A tryptophan in a loop between two helices marks this site on a bacterial DUF4878 domain-containing protein. The binder is a 65-residue miniprotein with three helices. All structures and outcomes here are model predictions, untested by experiment.

Target: MRFLKVSLRFFCVGCWIWMASGCGLDPRARFEGEVRGMIAEAQRGKYLELEGAMSAGLKGRIQSEGWEPKAALAVVARRDREEGAMYQLRDVPKLEGSYAEAEIGRVAGGREKRMVVPFVREDGKWRVAAAYRDGRSWEGEDF

Starting binder: SEEEEAIIEEAFERLSERIREKERSGRGTAEELVESAIDYLREVFGLDDEFARELARSLRRAVRS

Predicted complex (target, then binder):
């Protein structure tokens, strides 16, 4: 009886939480939530766990340049720690099927730099893509 | 963190060995290969020039040792 009672409470609360989160069946709300989750992990200092937010293509590209995904994340963690960086999701300029782009603001040293980050959908999740779909090169953005 | 720094150190050791091997096989100079590896990270993760130069300097030091 005690285990059944605990299981029912946990299950009901869990279902409610998932249903409340799933009320955003809107693809845009789901994408935004997943991006904000990645930002939250970075801001908690959990950079190495963000390997799960990298697409297979991105991980393979990093490895082809002689890096390991976790090493690349560790470099980013060092940079962000030294600069006191914070991130914000600013916009979603593109969301098309299994491809998306998020405009992310990075604030460091009292200045914000905005970046458009490409994403692909893999295994039911949004992950950072290796490249933009339209082939444009990454260049500095002045906003 | 201490774990992140250890991961970077190990990565530099492995990458420097790959760079030395590529240089020995004529697939570029160490300087070109170091710059290429760092430029990739700089571009993908938006590293500023000073941070990227310090990484490149550290990697070159590892390649020469």
């Amino acid at each position: 009886m005690r285990f059944l009672k605990v299981s029912l409470r946990f299950f009901c609360v869990g279902c409610w939480i998932w249903m409340a989160s799933g009320c955003g069946l809107d693809p845009r709300a789901r994408f935004e939530g997943e991006v904000r989750g990645m930002i939250a992990e970075a801001q908690r200092g959990k950079y190495l766990e963000l390997e799960g937010a990298m697409s297979a293509g991105l991980k393979g590209r990093i490895q082809s340049e002689g890096w390991e995904p976790k090493a690349a994340l560790a470099v980013v963690a060092r940079r962000d720690r030294e600069e006191g960086a914070m991130y914000q999701l600013r916009d979603v300029p593109k969301l098309e099927g299994s491809y998306a782009e998020a405009e992310i603001g990075r604030v460091a040293g009292g200045r914000e730099k905005r970046m458009v980050v490409p994403f692909v959908r893999e295994d039911g999740k949004w992950r950072v893509a290796a490249a933009y779909r339209d082939g444009r090169s990454w260049e500095g953005e002045d906003f | 963190s201490e774990e992140e720094e250890a991961i970077i150190e190990e990565a530099f050791e492995r990458l420097s060995e790959r760079i030395r091997e590529k240089e020995r096989s004529g697939r570029g100079t160490a300087e070109e290969l170091v710059e290429s590896a760092i430029d990739y990270l700089r571009e993908v993760f938006g590293l500023d020039d000073e941070f990227a130069r310090e990484l490149a300097r550290s990697l070159r030091r590892a390649v020469r040792s």

Each mutant carries substitutions in the binder and is compared with the incumbent, the best design so far.

How is predicted binding affected by E4A+E43F? Glu4, in helix 1, rests against the target's Leu48 and Ala74 and forms a salt bridge with its Arg81. Glu43, in helix 2, grazes the target's Trp138.

Result: Very negatively. The model cannot place the mutant reliably, so there are no new contacts to read. Alanine may be too small, or phenylalanine too bulky.

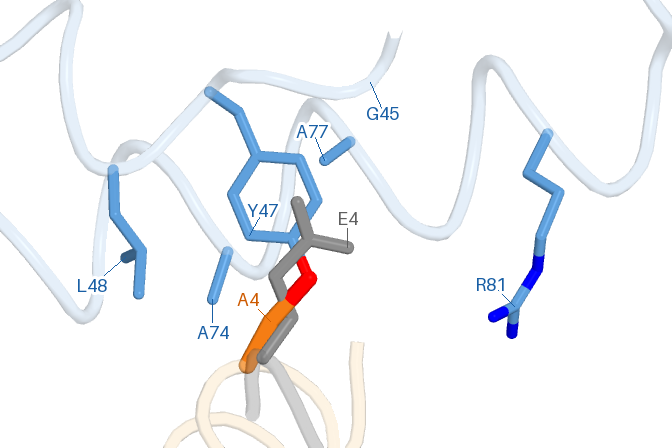
E4A near the target's Leu48, Ala74 and Arg81, with the old side chain gray, the new one orange and target residues blue. Dashes in these pictures mark polar contacts in a single prediction; the text counts only contacts that most of the models share.

Is complex formation predicted to be favoured or disfavoured by E4V+V44L? Glu4 has the contacts just described, while Val44, in helix 2, only brushes the target's Leu58.

Result: Favoured, and this mutant becomes the incumbent. Val4 gives up the salt bridge and sits against the target's Ala74 and Ala77, while the longer Leu44 reaches its Ile62 and Trp138. Both plausibly improve nonpolar packing, though their contributions cannot be separated.

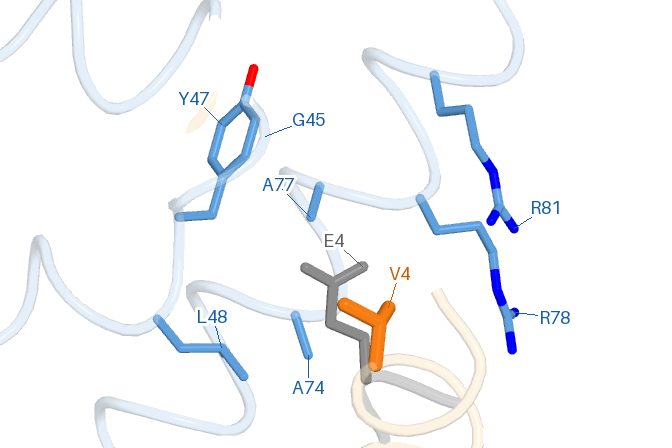
E4V beside the target's Ala74, Ala77 and Arg81.

Is the E3S+E43N mutant a weaker or stronger partner in the model? Glu3, in helix 1, leans on the target's Leu48. Glu43 now lies near the target's like-charged Glu139 and shares a backbone hydrogen bond with its Gly140.

Result: Weaker, it appears. Neither new residue keeps a steady contact, and the binder's Phe51 loses the target's Arg78. Any relief of charge repulsion seems outweighed by the lost contacts.

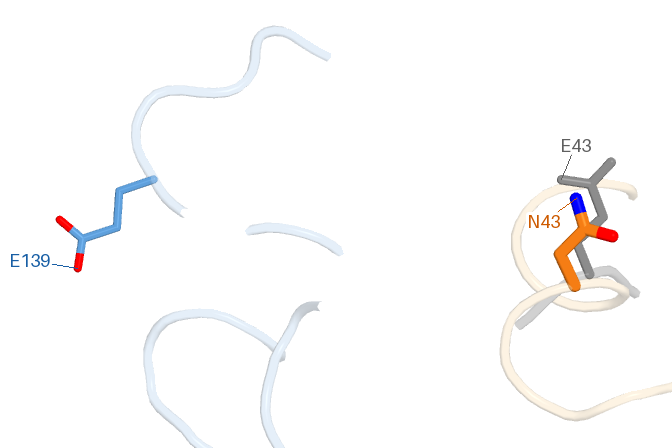
E43N and the target's Glu139.

Is it true that R14K+R18L would leave predicted binding unaffected? Both positions are in helix 1, where Arg14 just reaches the target's Glu68 and Arg18 hydrogen-bonds to the backbone of its Gly66.

Result: Yes, essentially unaffected, and the incumbent stays. Lys14 has no lasting contact, Leu18 skims the target's Gly66, and the binder's Glu43 loses its backbone bond. These polar contacts probably contribute little.

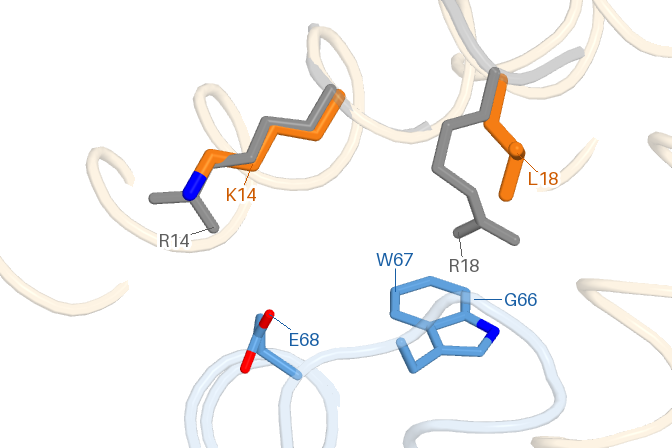
R14K+R18L beside the target's Gly66, Trp67 and Glu68.

How does E5W+L55F change predicted affinity? Glu5, in helix 1, forms salt bridges with the target's Arg78 and Arg81. Leu55, in helix 3, lightly touches the target's Val75 and Arg78.

Result: It probably lowers it sharply, and no dependable pose emerges. Tryptophan cannot supply the negative charge that suits those arginines, and either larger ring could crowd the interface.

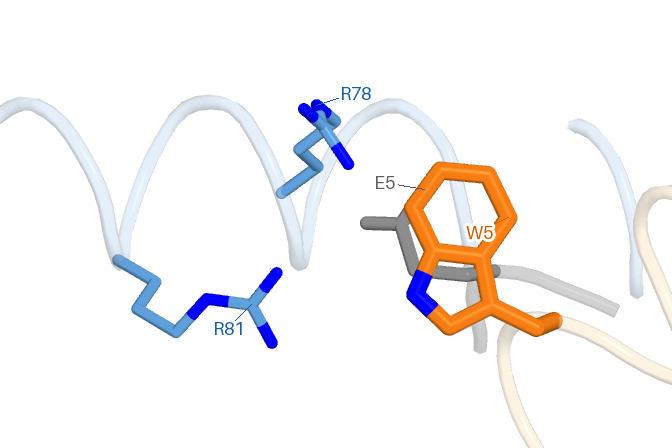
E5W facing the target's Arg78 and Arg81.

How is modelled binding affected by A11S+F51Y? Ala11, in helix 1, grazes the target's Ala71. Phe51, in helix 3, lies against the target's Val75, Arg78, Arg79 and Glu82.

Result: Very negatively. Ser11 only brushes the target's Trp67 and Ala71. Tyr51 hydrogen-bonds to the target's Arg78 and keeps Arg79, but no longer rests on Val75 or Glu82. The binder's Val4 and Glu43 also lose contacts. The new hydrogen bond may be a poor trade for close packing.

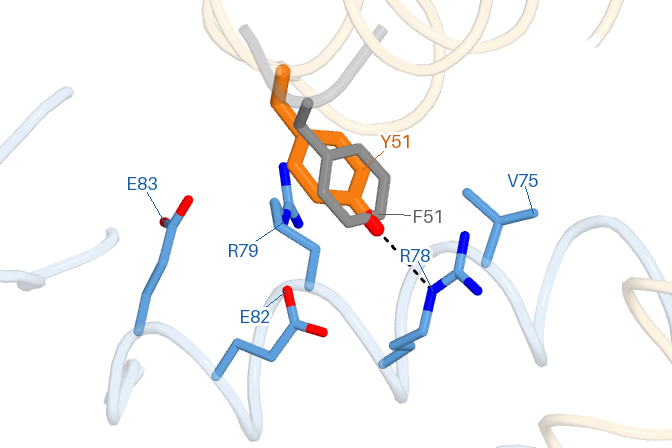
F51Y among the target's Val75, Arg78, Arg79 and Glu82.

Does the model favour or disfavour complex formation with S1A+F51Y? Ser1, at the binder's tip, scarcely meets the target's Arg81, and Phe51 again starts against the target's Val75, Arg78, Arg79 and Glu82.

Result: Strongly disfavoured. Ala1 behaves much as serine did, while Tyr51 repeats its trade, with the same losses elsewhere. Two similar drops with different accompanying substitutions point to the tyrosine, whose hydroxyl probably fits this spot badly.

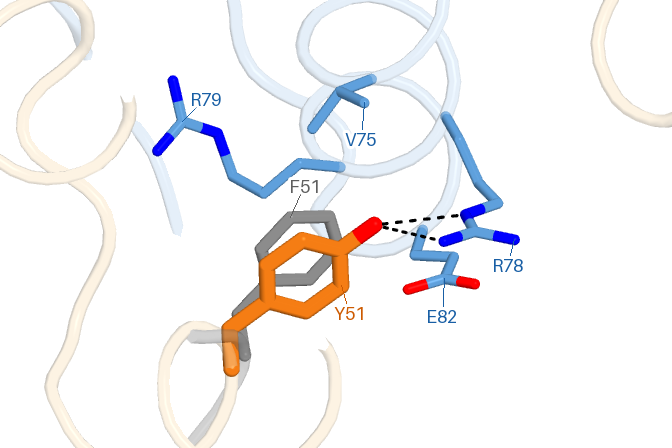
F51Y with the target's Val75, Arg78, Arg79 and Glu82.

Is A37M+L41Y predicted to make a weaker or stronger partner? In helix 2, Ala37 has a backbone hydrogen bond to the target's Trp67, and Leu41 nestles against that tryptophan and the target's Val75.

Result: Much weaker, it appears. The binder shifts, Met37 makes no steady contact, and Tyr41 keeps only the tryptophan. The binder's Ile38, Tyr40 and Glu43 lose their contacts with the target's Trp67, Ile62 and Gly140, respectively. There seems to be little room here for larger side chains.

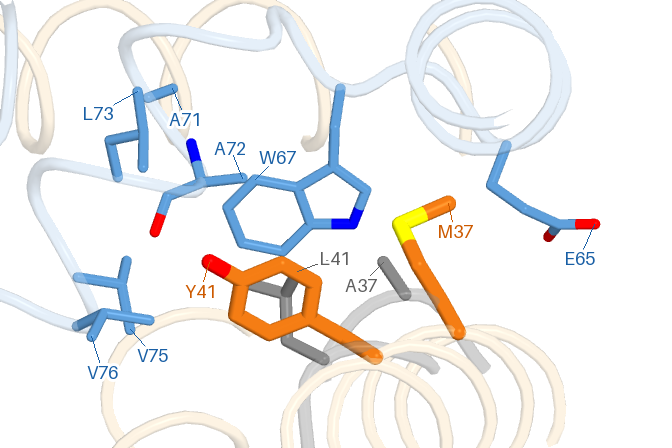
A37M+L41Y around the target's Trp67 and Val75.

Is it true that I8K+L44N would leave computed binding unaffected? Ile8, in helix 1, fits against the target's Ala74, Val75 and Arg78, and Leu44 against its Ile62 and Trp138.

Result: No, binding is predicted to drop steeply, with no trustworthy pose. Both substitutions put polar groups against nonpolar surfaces, and lysine would also bring positive charge near the target's Arg78. Either could be responsible.

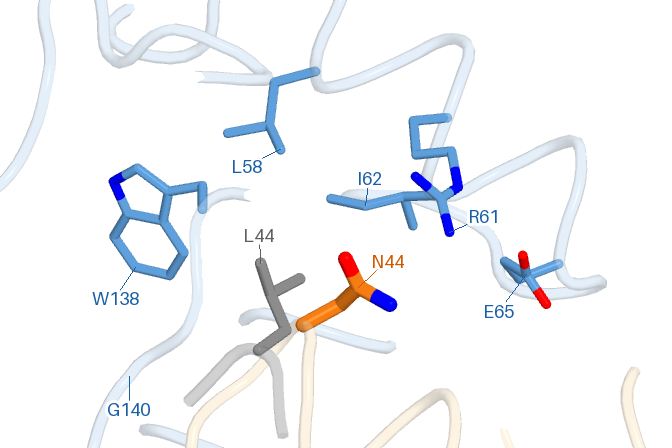
L44N overlaid on the incumbent's pose, near the target's Leu58, Ile62 and Trp138.

How does A11P+A37L change the expected affinity? Ala11 has only its light touch on the target's Ala71, and Ala37 its backbone bond to the target's Trp67.

Result: It probably lowers it greatly, and the model finds no convincing placement. Proline lacks the backbone NH that a helix needs and may distort helix 1. Leucine, like methionine earlier, may be too large for position 37.

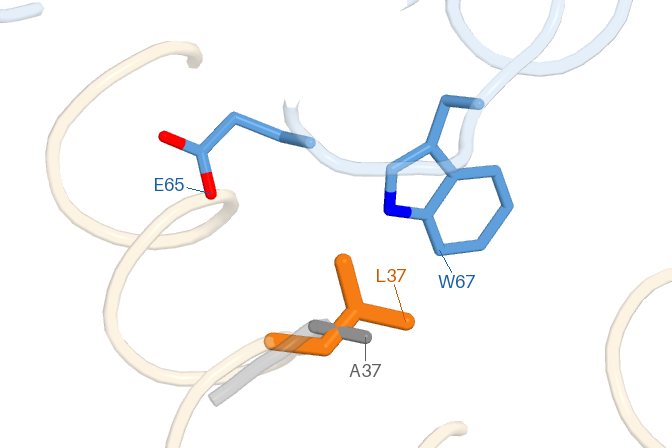
A37L overlaid on the incumbent's pose, beside the target's Glu65 and Trp67.

How is predicted binding affected by E5L+I8H? Glu5 pairs with the target's Arg78 and Arg81, and Ile8, a helical turn away, covers its Ala74, Val75 and Arg78.

Result: Very negatively, with the pose left uncertain. Leucine cannot form salt bridges, and histidine is flatter and more polar than isoleucine. Both positions have now featured in two large drops, though neither has been changed alone.

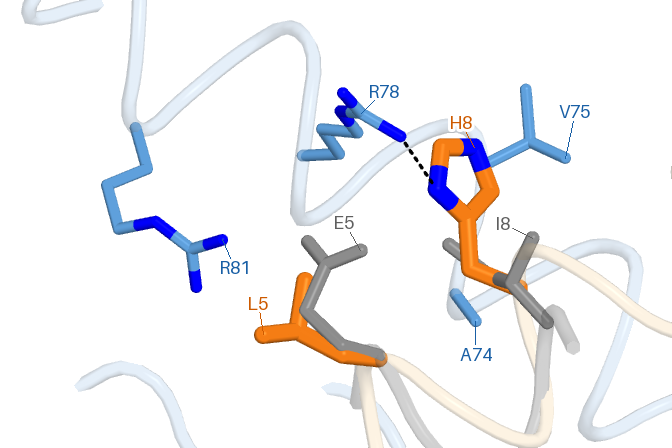
E5L+I8H facing the target's Ala74, Val75, Arg78 and Arg81.

Is the modelled complex favoured or disfavoured by Y40F+E54R? Tyr40, in helix 2, lies along the target's Arg61, Ile62 and Glu65. Glu54, in helix 3, has no regular contact with the target.

Result: Favoured, so this mutant is the new incumbent. Phe40 keeps those neighbours and adds the target's Trp67, while Arg54 forms a salt bridge with its Glu82. The binder's Arg18 loses its hydrogen bond. Closer aromatic packing, the new charge pair or both may explain the gain.

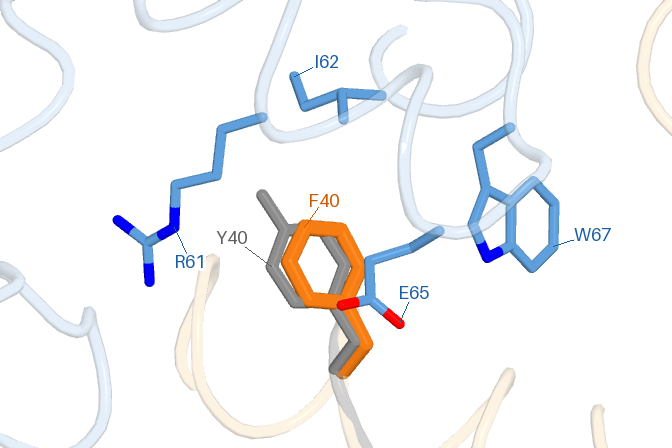
Y40F among the target's Arg61, Ile62, Glu65 and Trp67.

Is the I7V+R57E mutant a weaker or stronger partner in the predictions? Ile7, in helix 1, touches the target's Leu48, Ala71 and Ala74. Arg57, in helix 3, makes no steady contact.

Result: Apparently neither, and the incumbent stays. Val7 exchanges the target's Leu48 for Lys70 and keeps both alanines, Glu57 stays clear, and the binder's Leu55 settles against the target's Val75. Position 7 seems to accept a smaller branched side chain.

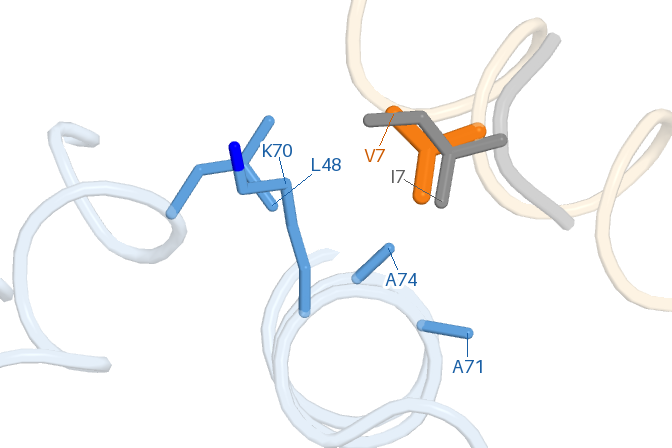
I7V beside the target's Leu48, Lys70, Ala71 and Ala74.

Is it true that S1D+I8N would leave modelled binding unaffected? Ser1 grazes the target's Arg81, and Ile8 sits on its Ala74, Val75 and Arg78.

Result: No, predicted binding would fall a long way. Asp1 remains marginal, and Asn8 keeps only the target's Ala74. The binder's Ala11 gains the target's Ala71, but Glu5 loses its bridge to the target's Arg78, Arg54 comes near that like charge, and Ile38 leaves the target's Trp67. As with lysine and histidine, polarity at position 8 is the likely problem.

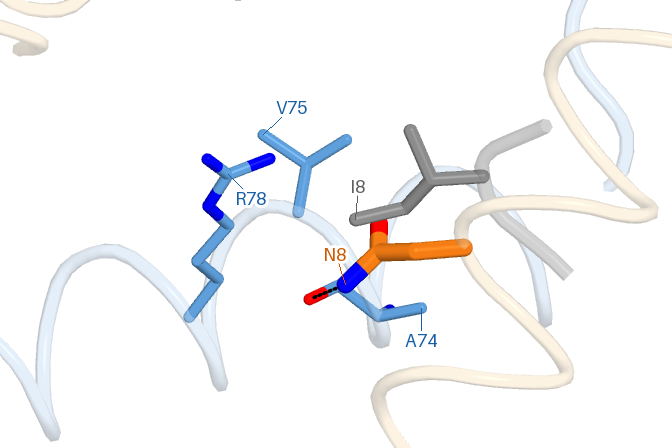
I8N against the target's Ala74, Val75 and Arg78.

How does R18A+F51L change computed affinity? Arg18 now only skims the target's Gln63, Glu65 and Gly66, while Phe51 spans its Val75, Arg78, Arg79 and Glu82.

Result: It probably lowers it a great deal. Ala18 is out of steady contact and Leu51 keeps only the target's Arg79. The binder's Ile38 loses the target's Trp67, and Gly46 loses its backbone bond to the target's Arg79. Since an earlier mutant tolerated replacing Arg18, the likelier cause is that leucine cannot cover the ring's surface.

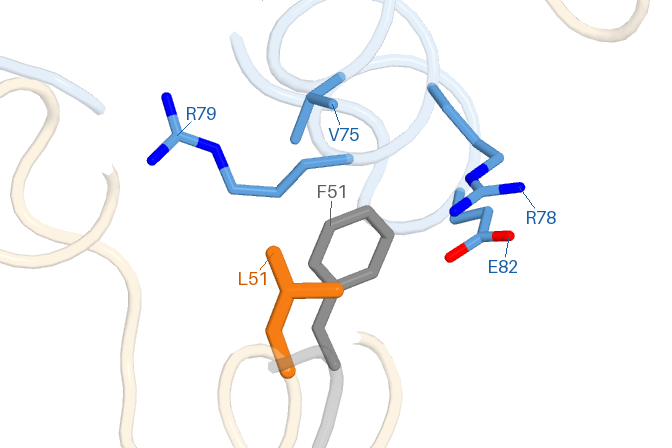
F51L among the target's Val75, Arg78, Arg79 and Glu82.

How is predicted binding affected by L41N+L47I? Leu41 rests on the target's Trp67 and Val75, and Leu47, in the loop after helix 2, on its Arg79.

Result: Very negatively. Both new residues keep the same neighbours, and the binder's Arg18 gains the target's Gly66 while Ile38 loses its Trp67. These contacts hardly explain so large a drop, though burying asparagine's polar amide against nonpolar groups could be costly.

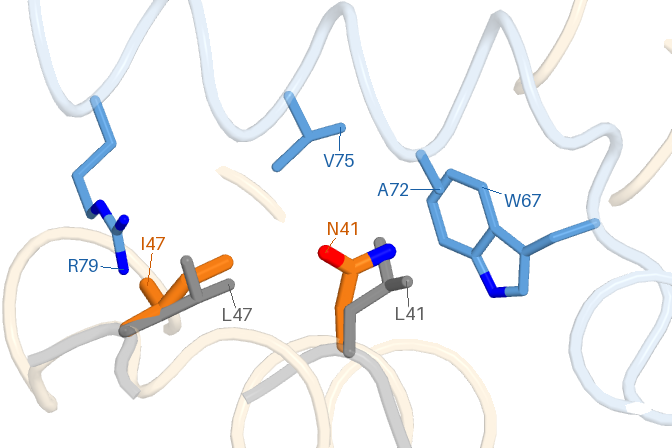
L41N+L47I near the target's Trp67, Val75 and Arg79.

The best design overall carries E4V+V44L and Y40F+E54R. It is predicted to bind far better than the starting binder, with a confidently modelled interface.

Final binder: SEEVEAIIEEAFERLSERIREKERSGRGTAEELVESAIDFLRELFGLDDEFARRLARSLRRAVRS

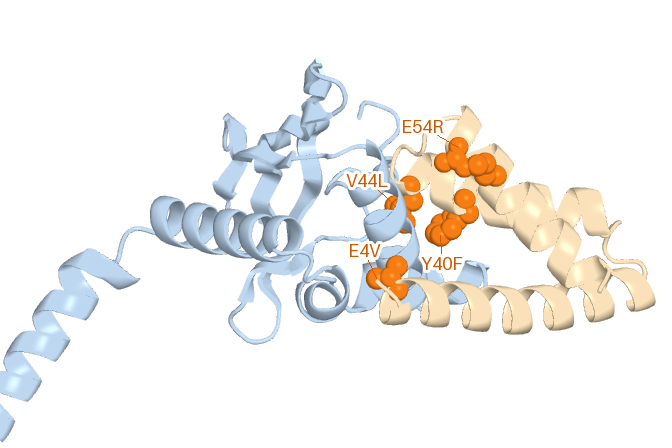
The whole final complex, with the target pale blue, the binder pale orange and side chains that differ from the start as orange spheres.

What does this target want from a binder? The predictions favour a close-fitting nonpolar surface, though paired substitutions leave individual credit uncertain. The binder's Phe12, Leu15, Ile38, Phe40 and Leu41 surround the target's Trp67, with a small alanine at position 37. Branched nonpolar residues at binder positions 4, 7 and 8 cover the helix around the target's Ala74, and Leu44 reaches the target's Leu58, Ile62 and Trp138. Binder position 51 does best as phenylalanine, against the target's Val75, Arg78 and Arg79. Around this core, the models favour complementary charges: the binder's Glu5 facing the target's Arg78 and Arg81, and its Arg54 facing the target's Glu82.

They argue against polar side chains at binder positions 8, 41 and 44, added bulk at 37 and 41, tyrosine or leucine at 51, proline within helix 1, and loss of the acid at 5. Binder positions 14, 18 and 57 appear more forgiving.